The target is a bacterial kinase, or possibly a single domain of one.

Target sequence: MLHSHFSWQAVFMHINPDHFLQTENGRIINAELNRLAWQRAHLALSEALLATPKPSRLYLLIGAQGAGKSTWAKSTLLVEPGAVIFDAILVQRCERESLIKAAKKHGVDVVATWFTTSLEDCLARNQLRPDDEMVPENAIRNVFKALQPPRLSEGFTEILVVDAQASENAQSSKD

Starting minibinder: MRFSRRARRRARRYRRELIRQGVPPEEITAEFLERNPWLPYAFLADVDPDDFAEAREAVYDYFGR

Predicted starting complex, target first:
């Protein structure tokens, strides 16, 4: 029997490949480190799906860099701490397929969370990022052009639409 | 589908750059692209947006060989 006090550490059920790119000297990004980060993110999802009790649901976030995904994830876990959130750039339906199948195999419903933040707002927010987190603007433009909206036929139980104004209002709340 | 010479050259350069950055050559497959969906958008960021869809598809085709 596993020692249960370490397994509850998965309360940080916000899975983001970028979390595995941080080092003592800041964020280091190259193709191999990114490949390993994504591999770790998939492993983290596999572990989360095997948790006891099992997750209430998997939220699969769909939106460009700067859309507000991480802010939404943090707020949601305060309200629904049993959820798992996969917060990454999942542009096309084929890229989502394995994640959806994994969750359904473990009896965990998958909710698509579709961010409608405008291209202009994504670009503006990207410019406010630390230099080691900022991405080329054309990468964001290309993601925007290539993004395939989620469809229930992919296997989602539900599609949530998150608009930029709702995310901004939540962020501006007083303590 | 056939791709322009430019798109094919970009796919070759992209594969070479992945290897230069330490990705094992045997991992550079069509599955690599599906499991690393952000990388083409970062690596092809200098491509004219009107050409990007073909450039990306050429990479998928080249890696699937």
């Amino acid at each position: 029997m596993l020692h249960s006090h370490f397994s509850w550490q998965a309360v940080f059920m916000h899975i983001n490949p970028d979390h595995f790119l941080q080092t003592e000297n800041g964020r280091i990004i190259n193709a191999e480190l990114n490949r390993l980060a994504w591999q770790r993110a998939h492993l983290a999802l596999s572990e989360a799906l095997l948790a006891t009790p099992k997750p209430s649901r998997l939220y699969l976030l769909i939106g460009a860099q700067g859309a507000g995904k991480s802010t939404w994830a943090k707020s949601t876990l305060l309200v629904e701490p049993g959820a798992v959130i996969f917060d990454a750039i999942l542009v096309q339906r084929c890229e989502r397929e394995s994640l959806i199948k994994a969750a359904k195999k473990h009896g965990v419903d998958v909710v698509a969370t579709w961010f409608t933040t405008s291209l202009e707002d994504c670009l503006a927010r990207n410019q406010l990022r630390p230099d080691d987190e900022m991405v080329p603007e054309n990468a964001i433009r290309n993601v925007f052009k290539a993004l395939q909206p989620p469809r229930l036929s992919e296997g989602f139980t539900e599609i949530l639409v998150v608009d930029a104004q709702a995310s901004e209002n939540a962020q501006s709340s007083k303590d | 589908m056939r791709f322009s010479r430019r798109a094919r050259r970009r796919a070759r350069r992209y594969r070479r750059e992945l290897i230069r950055q330490g990705v094992p050559p045997e991992e550079i497959t069509a599955e690599f692209l599906e499991r690393n969906p952000w990388l083409p958008y970062a690596f092809l960021a200098d491509v004219d947006p009107d050409d990007f869809a073909e450039a990306r598809e050429a990479v998928y085709d080249y890696f699937g060989r």

Every structure and binding outcome here comes from prediction, and nothing was measured.

## Step 1: W38H

Introducing W38H into the binder lowered its predicted affinity for the target. In the starting design, the binder's Trp38 sat in a loop and rested against the target's Gln65, Ile89, Val135, Ala139 and Val143. Histidine is smaller and more polar, and probably covered this largely hydrophobic patch less well, though the variant could not be placed reliably. The starting design remained the parent, the best design so far and the basis for the next step.

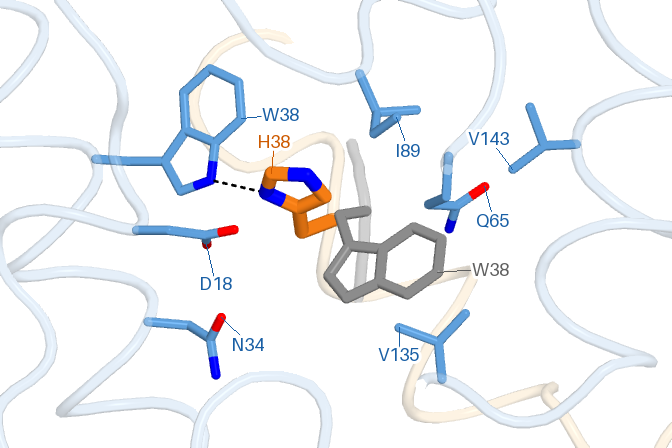
W38H near the target's Asp18, Gln65, Ile89, Val135 and Val143, with the old side chain in gray, the new one in orange and target residues in blue. The close-ups each come from a single predicted structure, whose polar contacts are dashed; a bond that most other predictions lack is treated as absent in the text.

## Step 2: F32V/P37Q

The complex with the binder bearing F32V/P37Q was predicted to be looser than the parent's. The binder's Phe32, in helix 2, had lain against the target's Arg35, and its loop residue Pro37 against the target's Trp38 and Glu95. Valine offers less surface than phenylalanine, and glutamine lacks proline's rigidity. Either could have mattered, but the variant's position was uncertain. The pair was dropped.

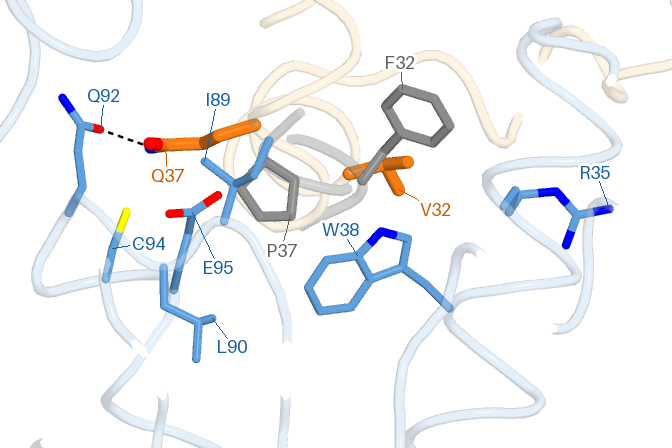
F32V/P37Q with the target's Arg35, Trp38, Cys94 and Glu95.

## Step 3: P24V/F32I

In the prediction, the binder bearing P24V/F32I engaged the target less tightly than the parent did. The binder's Pro24, in a loop, had only grazed the target's Glu32 and Arg35. Isoleucine kept position 32 hydrophobic but removed the flat ring that met the target's Arg35, which may have been the cost. With two changes and no dependable model of the complex, the cause stayed open, and the parent stood.

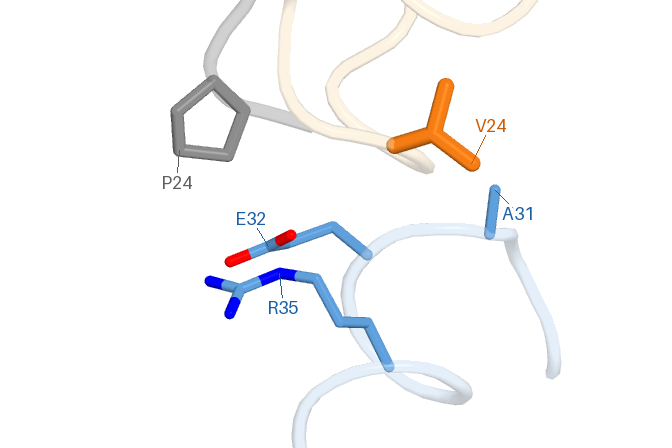
P24V beside the target's Ala31, Glu32 and Arg35, with the variant laid onto the earlier design's pose.

## Step 4: E34K/N36R

Introducing E34K/N36R lowered the predicted affinity. The binder's Glu34, in helix 2, had brushed the target's Glu95, so a lysine there might seem a good match. However, the binder's loop residue Asn36 had leaned on the target's Arg35, and an arginine in its place may have brought like charges together. No clear binding geometry emerged to test that idea, and neither substitution was kept.

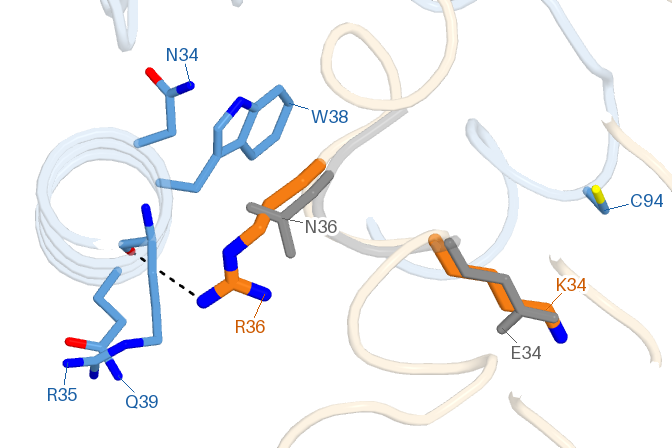
E34K/N36R with the target's Asn34, Arg35, Trp38 and Cys94.

## Step 5: L44N

The complex bearing L44N was predicted to be about as tight as the parent's. The binder's Leu44, in a loop, had made only glancing contact with the target's Asn142, so a polar replacement perhaps had little to lose. The variant's placement was doubtful, and the parent was retained.

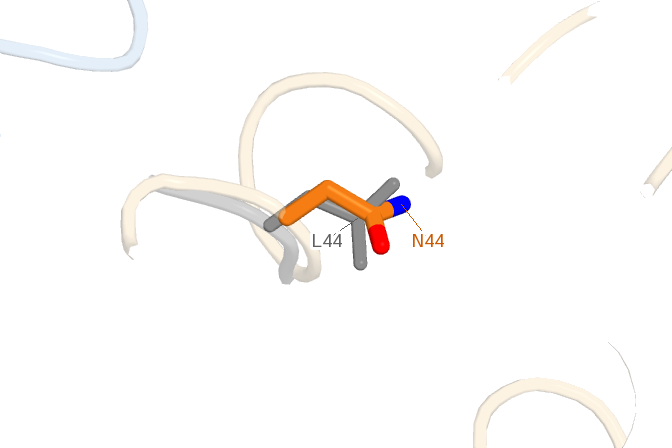
L44N, with no target residue close enough to be drawn.

## Step 6: A42E

The binder bearing A42E was predicted to engage the target more tightly than the parent did. In the binder's helix 3, Ala42 had just reached the target's Ala139. The longer glutamate also reached Gln65 and Val135, though only lightly.

The larger changes lay elsewhere. The binder's Trp38 left the target's Gln65, Ile89 and Val135 and settled against Ala31 and Asn34, while the binder's Glu27 gained a salt bridge with the target's Arg35. The benefit may therefore have come partly from this rearrangement. The A42E design became the parent.

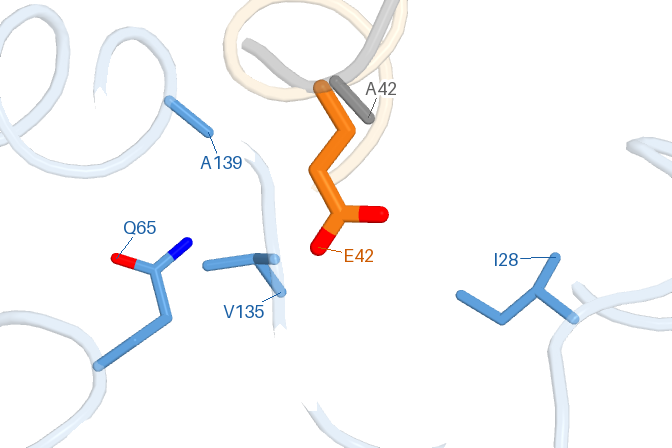
A42E with the target's Ile28, Gln65, Val135 and Ala139.

## Step 7: R35Q/R56S

Introducing R35Q/R56S sharply lowered the predicted affinity. The binder's Arg35, in helix 2, had only skimmed the target's Trp38 and His42. Its Arg56, in helix 4, had done more, lying against and hydrogen bonding to the target's Gln92 and forming a salt bridge with Glu95. Serine is too short to do the same, but the variant had no trustworthy placement and the loss could not be pinned on either substitution. Both were discarded.

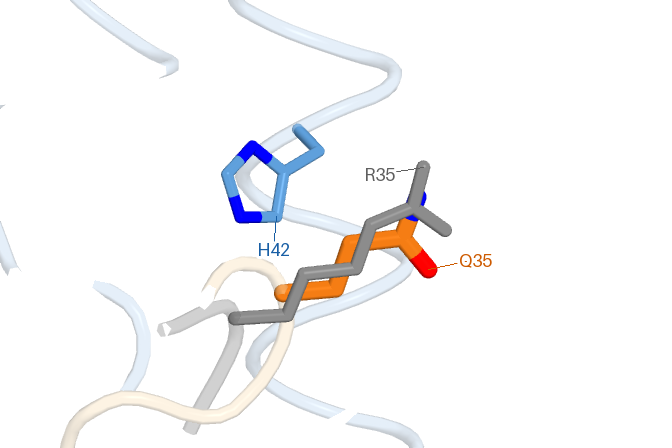
R35Q beside the target's His42.

## Step 8: R35D/W38M

The complex bearing R35D/W38M was predicted to be much looser than the parent's. Methionine removed the broad ring that the binder's Trp38 had set against the target's Ala31, Asn34 and Trp38, and aspartate reversed the charge at binder position 35. The new contacts could not be established. Both variants lacking the binder's Arg35 had now fared very poorly, hinting at a role its light contacts did not explain, although each carried a second change. The parent was unchanged.

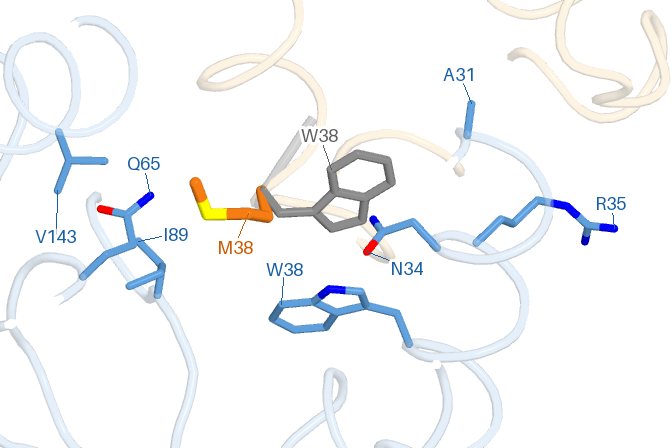
R35D/W38M, showing W38M among the target's Ala31, Asn34, Trp38 and Ile89.

## Step 9: L18I/E27Q

The binder bearing L18I/E27Q was expected to engage the target less tightly than the parent did. The binder's Leu18, in helix 1, had been marginally in touch with the target's Ala31, while its loop residue Glu27 held the salt bridge to the target's Arg35. Glutamine has glutamate's shape without its charge, so losing that pairing was a plausible cause. The complex was poorly defined, however, and isoleucine could also have disturbed the helix. Neither change was carried forward.

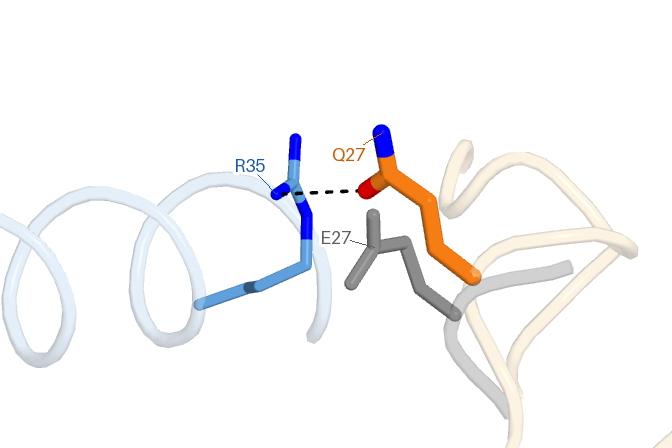
E27Q beside the target's Arg35.

## Step 10: F32D

Introducing F32D lowered the predicted affinity. This step changed the binder's Phe32 alone, offering the target's Arg35 an opposite charge in place of a ring, and the variant found no convincing position on the target. Together with the valine and isoleucine variants, it suggested that the ring mattered, either as a surface for the arginine or as support for the binder's fold. Phe32 stayed.

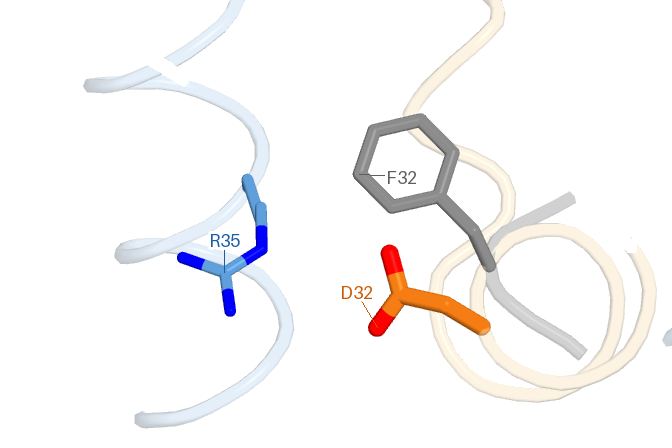
F32D beside the target's Arg35.

## Step 11: W38F/E42A

The complex bearing W38F/E42A was predicted to be looser than the parent's. The binder's Phe38 moved away from the target's Ala31, Asn34 and Trp38 to meet Gln65, Ile89 and Ala139, and the binder's Leu39 took over against Ala31 and Asn34. The restored Ala42 made no lasting contact.

This resembled the starting arrangement, suggesting that Glu42 influenced where the side chain at position 38 sat. Undoing A42E may explain the decline, though the smaller ring could have contributed. The parent was kept.

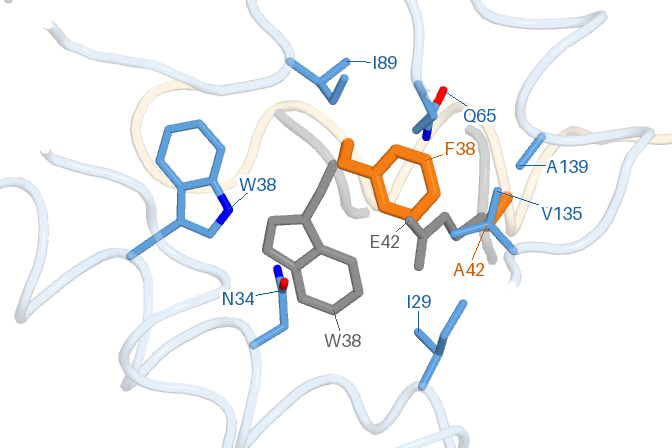
W38F/E42A with the target's Asn34, Trp38, Gln65, Ile89, Val135 and Ala139.

## Step 12: E27P/F32M

The binder bearing E27P/F32M was predicted to engage the target far less tightly than the parent did. Both binder positions had contacted the target's Arg35. Proline cannot form a salt bridge and restricts the loop, while methionine is hydrophobic but has no ring. Weakening both holds on the same arginine could account for the large drop, although the variant's own contacts were unresolved. It was set aside.

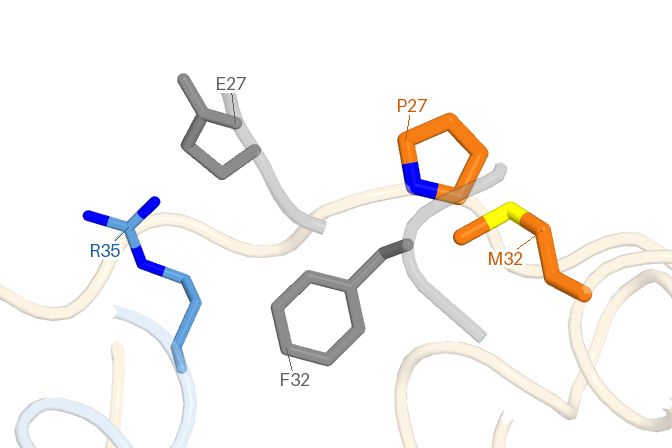
E27P/F32M near the target's Arg35, with the variant laid onto the earlier design's pose.

## Step 13: E42P/A45E

Introducing E42P/A45E greatly lowered the predicted affinity. The binder's loop residue Ala45 had nestled against the target's Pro136, Asn138 and Ala139, with a backbone hydrogen bond to Asn138. A long, charged glutamate may not have fitted there. Proline at binder position 42 also removed the light contacts of Glu42 and could have distorted helix 3. No reliable structure distinguished these explanations, and the parent stayed.

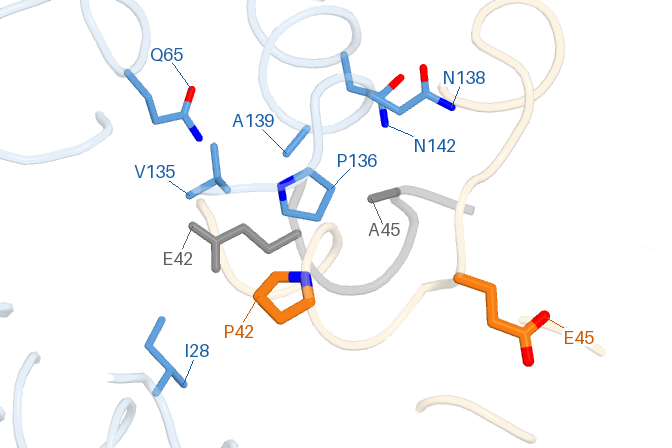
E42P/A45E near the target's Gln65, Val135, Pro136, Asn138 and Ala139, with the variant laid onto the earlier design's pose.

## Step 14: E34F/W38R

The complex bearing E34F/W38R was predicted to be tighter than the parent's. The binder's Arg38 gave up the tryptophan's contacts, formed a salt bridge with the target's Asp18 and lay along Ile29. Arginine pairs a long nonpolar stem with a charged tip, which may have suited this site in a way that histidine, methionine and phenylalanine had not.

The binder's Phe34 rested on the target's Cys94, where Glu34 had merely brushed the like-charged Glu95. Elsewhere, the binder's Leu39 met the target's Ala31 and Asn34, and its Tyr41 gained a backbone hydrogen bond to Asn142, while its Glu27 lost the salt bridge. The credit could not be divided, and both substitutions entered the parent.

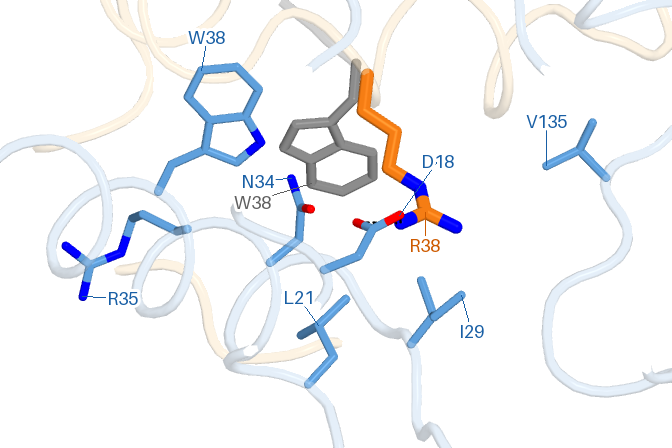
W38R with the target's Asp18, Leu21, Ile29 and Asn34.

## Step 15: A45T/A53L

The binder bearing A45T/A53L engaged the target more tightly than the parent did, according to the prediction. The binder's Thr45 kept alanine's contacts with the target's Pro136, Asn138 and Ala139, including the backbone hydrogen bond, so a compact, uncharged side chain evidently fitted. In the binder's helix 4, Ala53 had made no steady contact, whereas Leu53 reached the target's Lys145 and Ala146. That added nonpolar contact was a plausible source of the gain, though it was not tested alone. Both were carried forward.

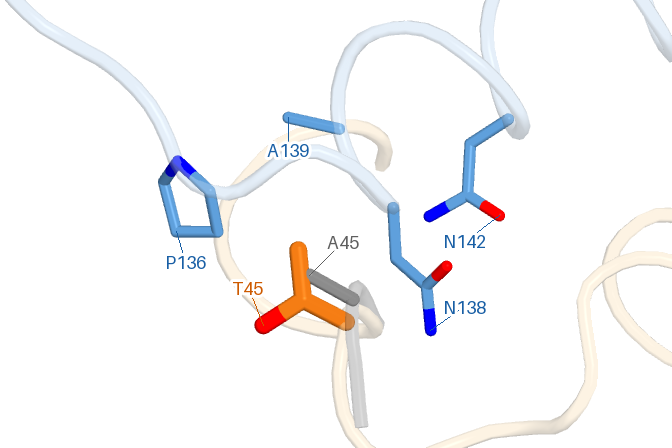
A45T with the target's Pro136, Asn138, Ala139 and Asn142.

## Step 16: L44N/R56M

Introducing L44N/R56M raised the predicted affinity. The binder's Asn44 kept the backbone hydrogen bond that Leu44 now made to the target's Asn142. Its Met56 gave up the arginine's hydrogen bond to the target's Gln92 and salt bridge with Glu95, and made no steady contact in return.

Elsewhere, the binder's Phe34 gained contact with the target's Glu95, and its Arg38 leaned on and hydrogen bonded to the target's Asn34. The binder's Val23 and Asn36 lost touch with the target's Glu32 and Arg35, respectively. The substituted residues' own contacts did not explain the gain, and L44N alone had made little difference in an earlier parent. Arg56 was nonetheless dispensable here, and both substitutions were kept.

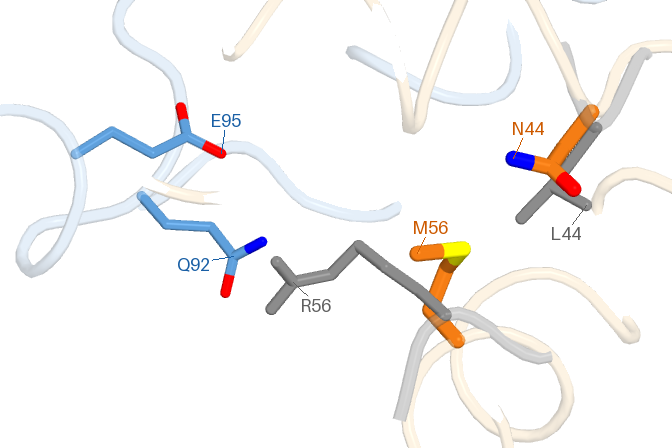
L44N/R56M with the target's Gln92 and Glu95.

## The final design

The best design overall carried E34F/W38R/A42E/L44N/A45T/A53L/R56M. It was predicted to bind far better than the starting design, with a confidently modelled interface.

Final sequence: MRFSRRARRRARRYRRELIRQGVPPEEITAEFLFRNPRLPYEFNTDVDPDDFLEAMEAVYDYFGR

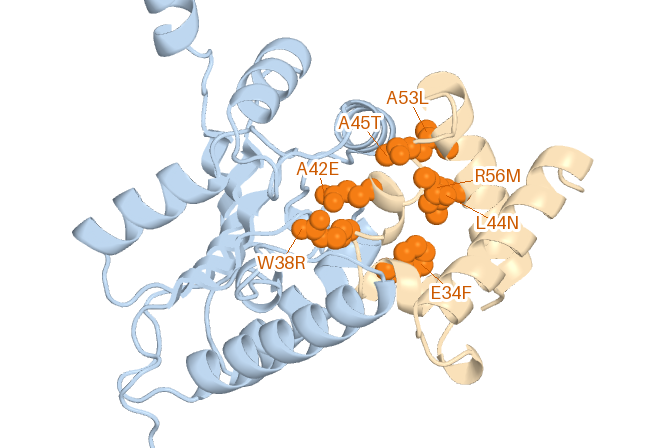
The whole final complex, with the target in pale blue, the binder in pale orange and the side chains that differ from the start as orange spheres.

## What this target wants from a binder

The predictions favored a mixture of nonpolar coverage and well-placed polar groups. At the center, the binder's Tyr41 lay against the target's Ile89, Val91, Val143 and Ala146 and hydrogen bonded to Gln92, Glu95 and Asn142. The binder's Leu39, Phe43 and Gln21 gathered around the target's Ala31, and its Asp50 paired with the target's Lys145. None of these positions was varied, so their importance rests on the modelled contacts.

Around the target's Arg35, the predictions favored an aromatic ring at binder position 32 and an acid at 27, whose salt bridge was present again in the final model. They favored glutamate at 42, which ended up hydrogen bonded to the target's Gln65. Arginine at 38 did well when paired with phenylalanine at 34, reaching the target's Asp18 despite the like charge of the target's nearby Arg27. A compact, uncharged residue at 45 and a leucine at 53 suited the stretch from the target's Pro136 to Ala146.

The predictions argued against removing the ring at binder position 32 or putting histidine at 38. More tentatively, since these changes came in pairs, they disfavored replacing the binder's Glu27, Arg35 or Pro37, and introducing arginine at 36, proline at 42 or glutamate at 45.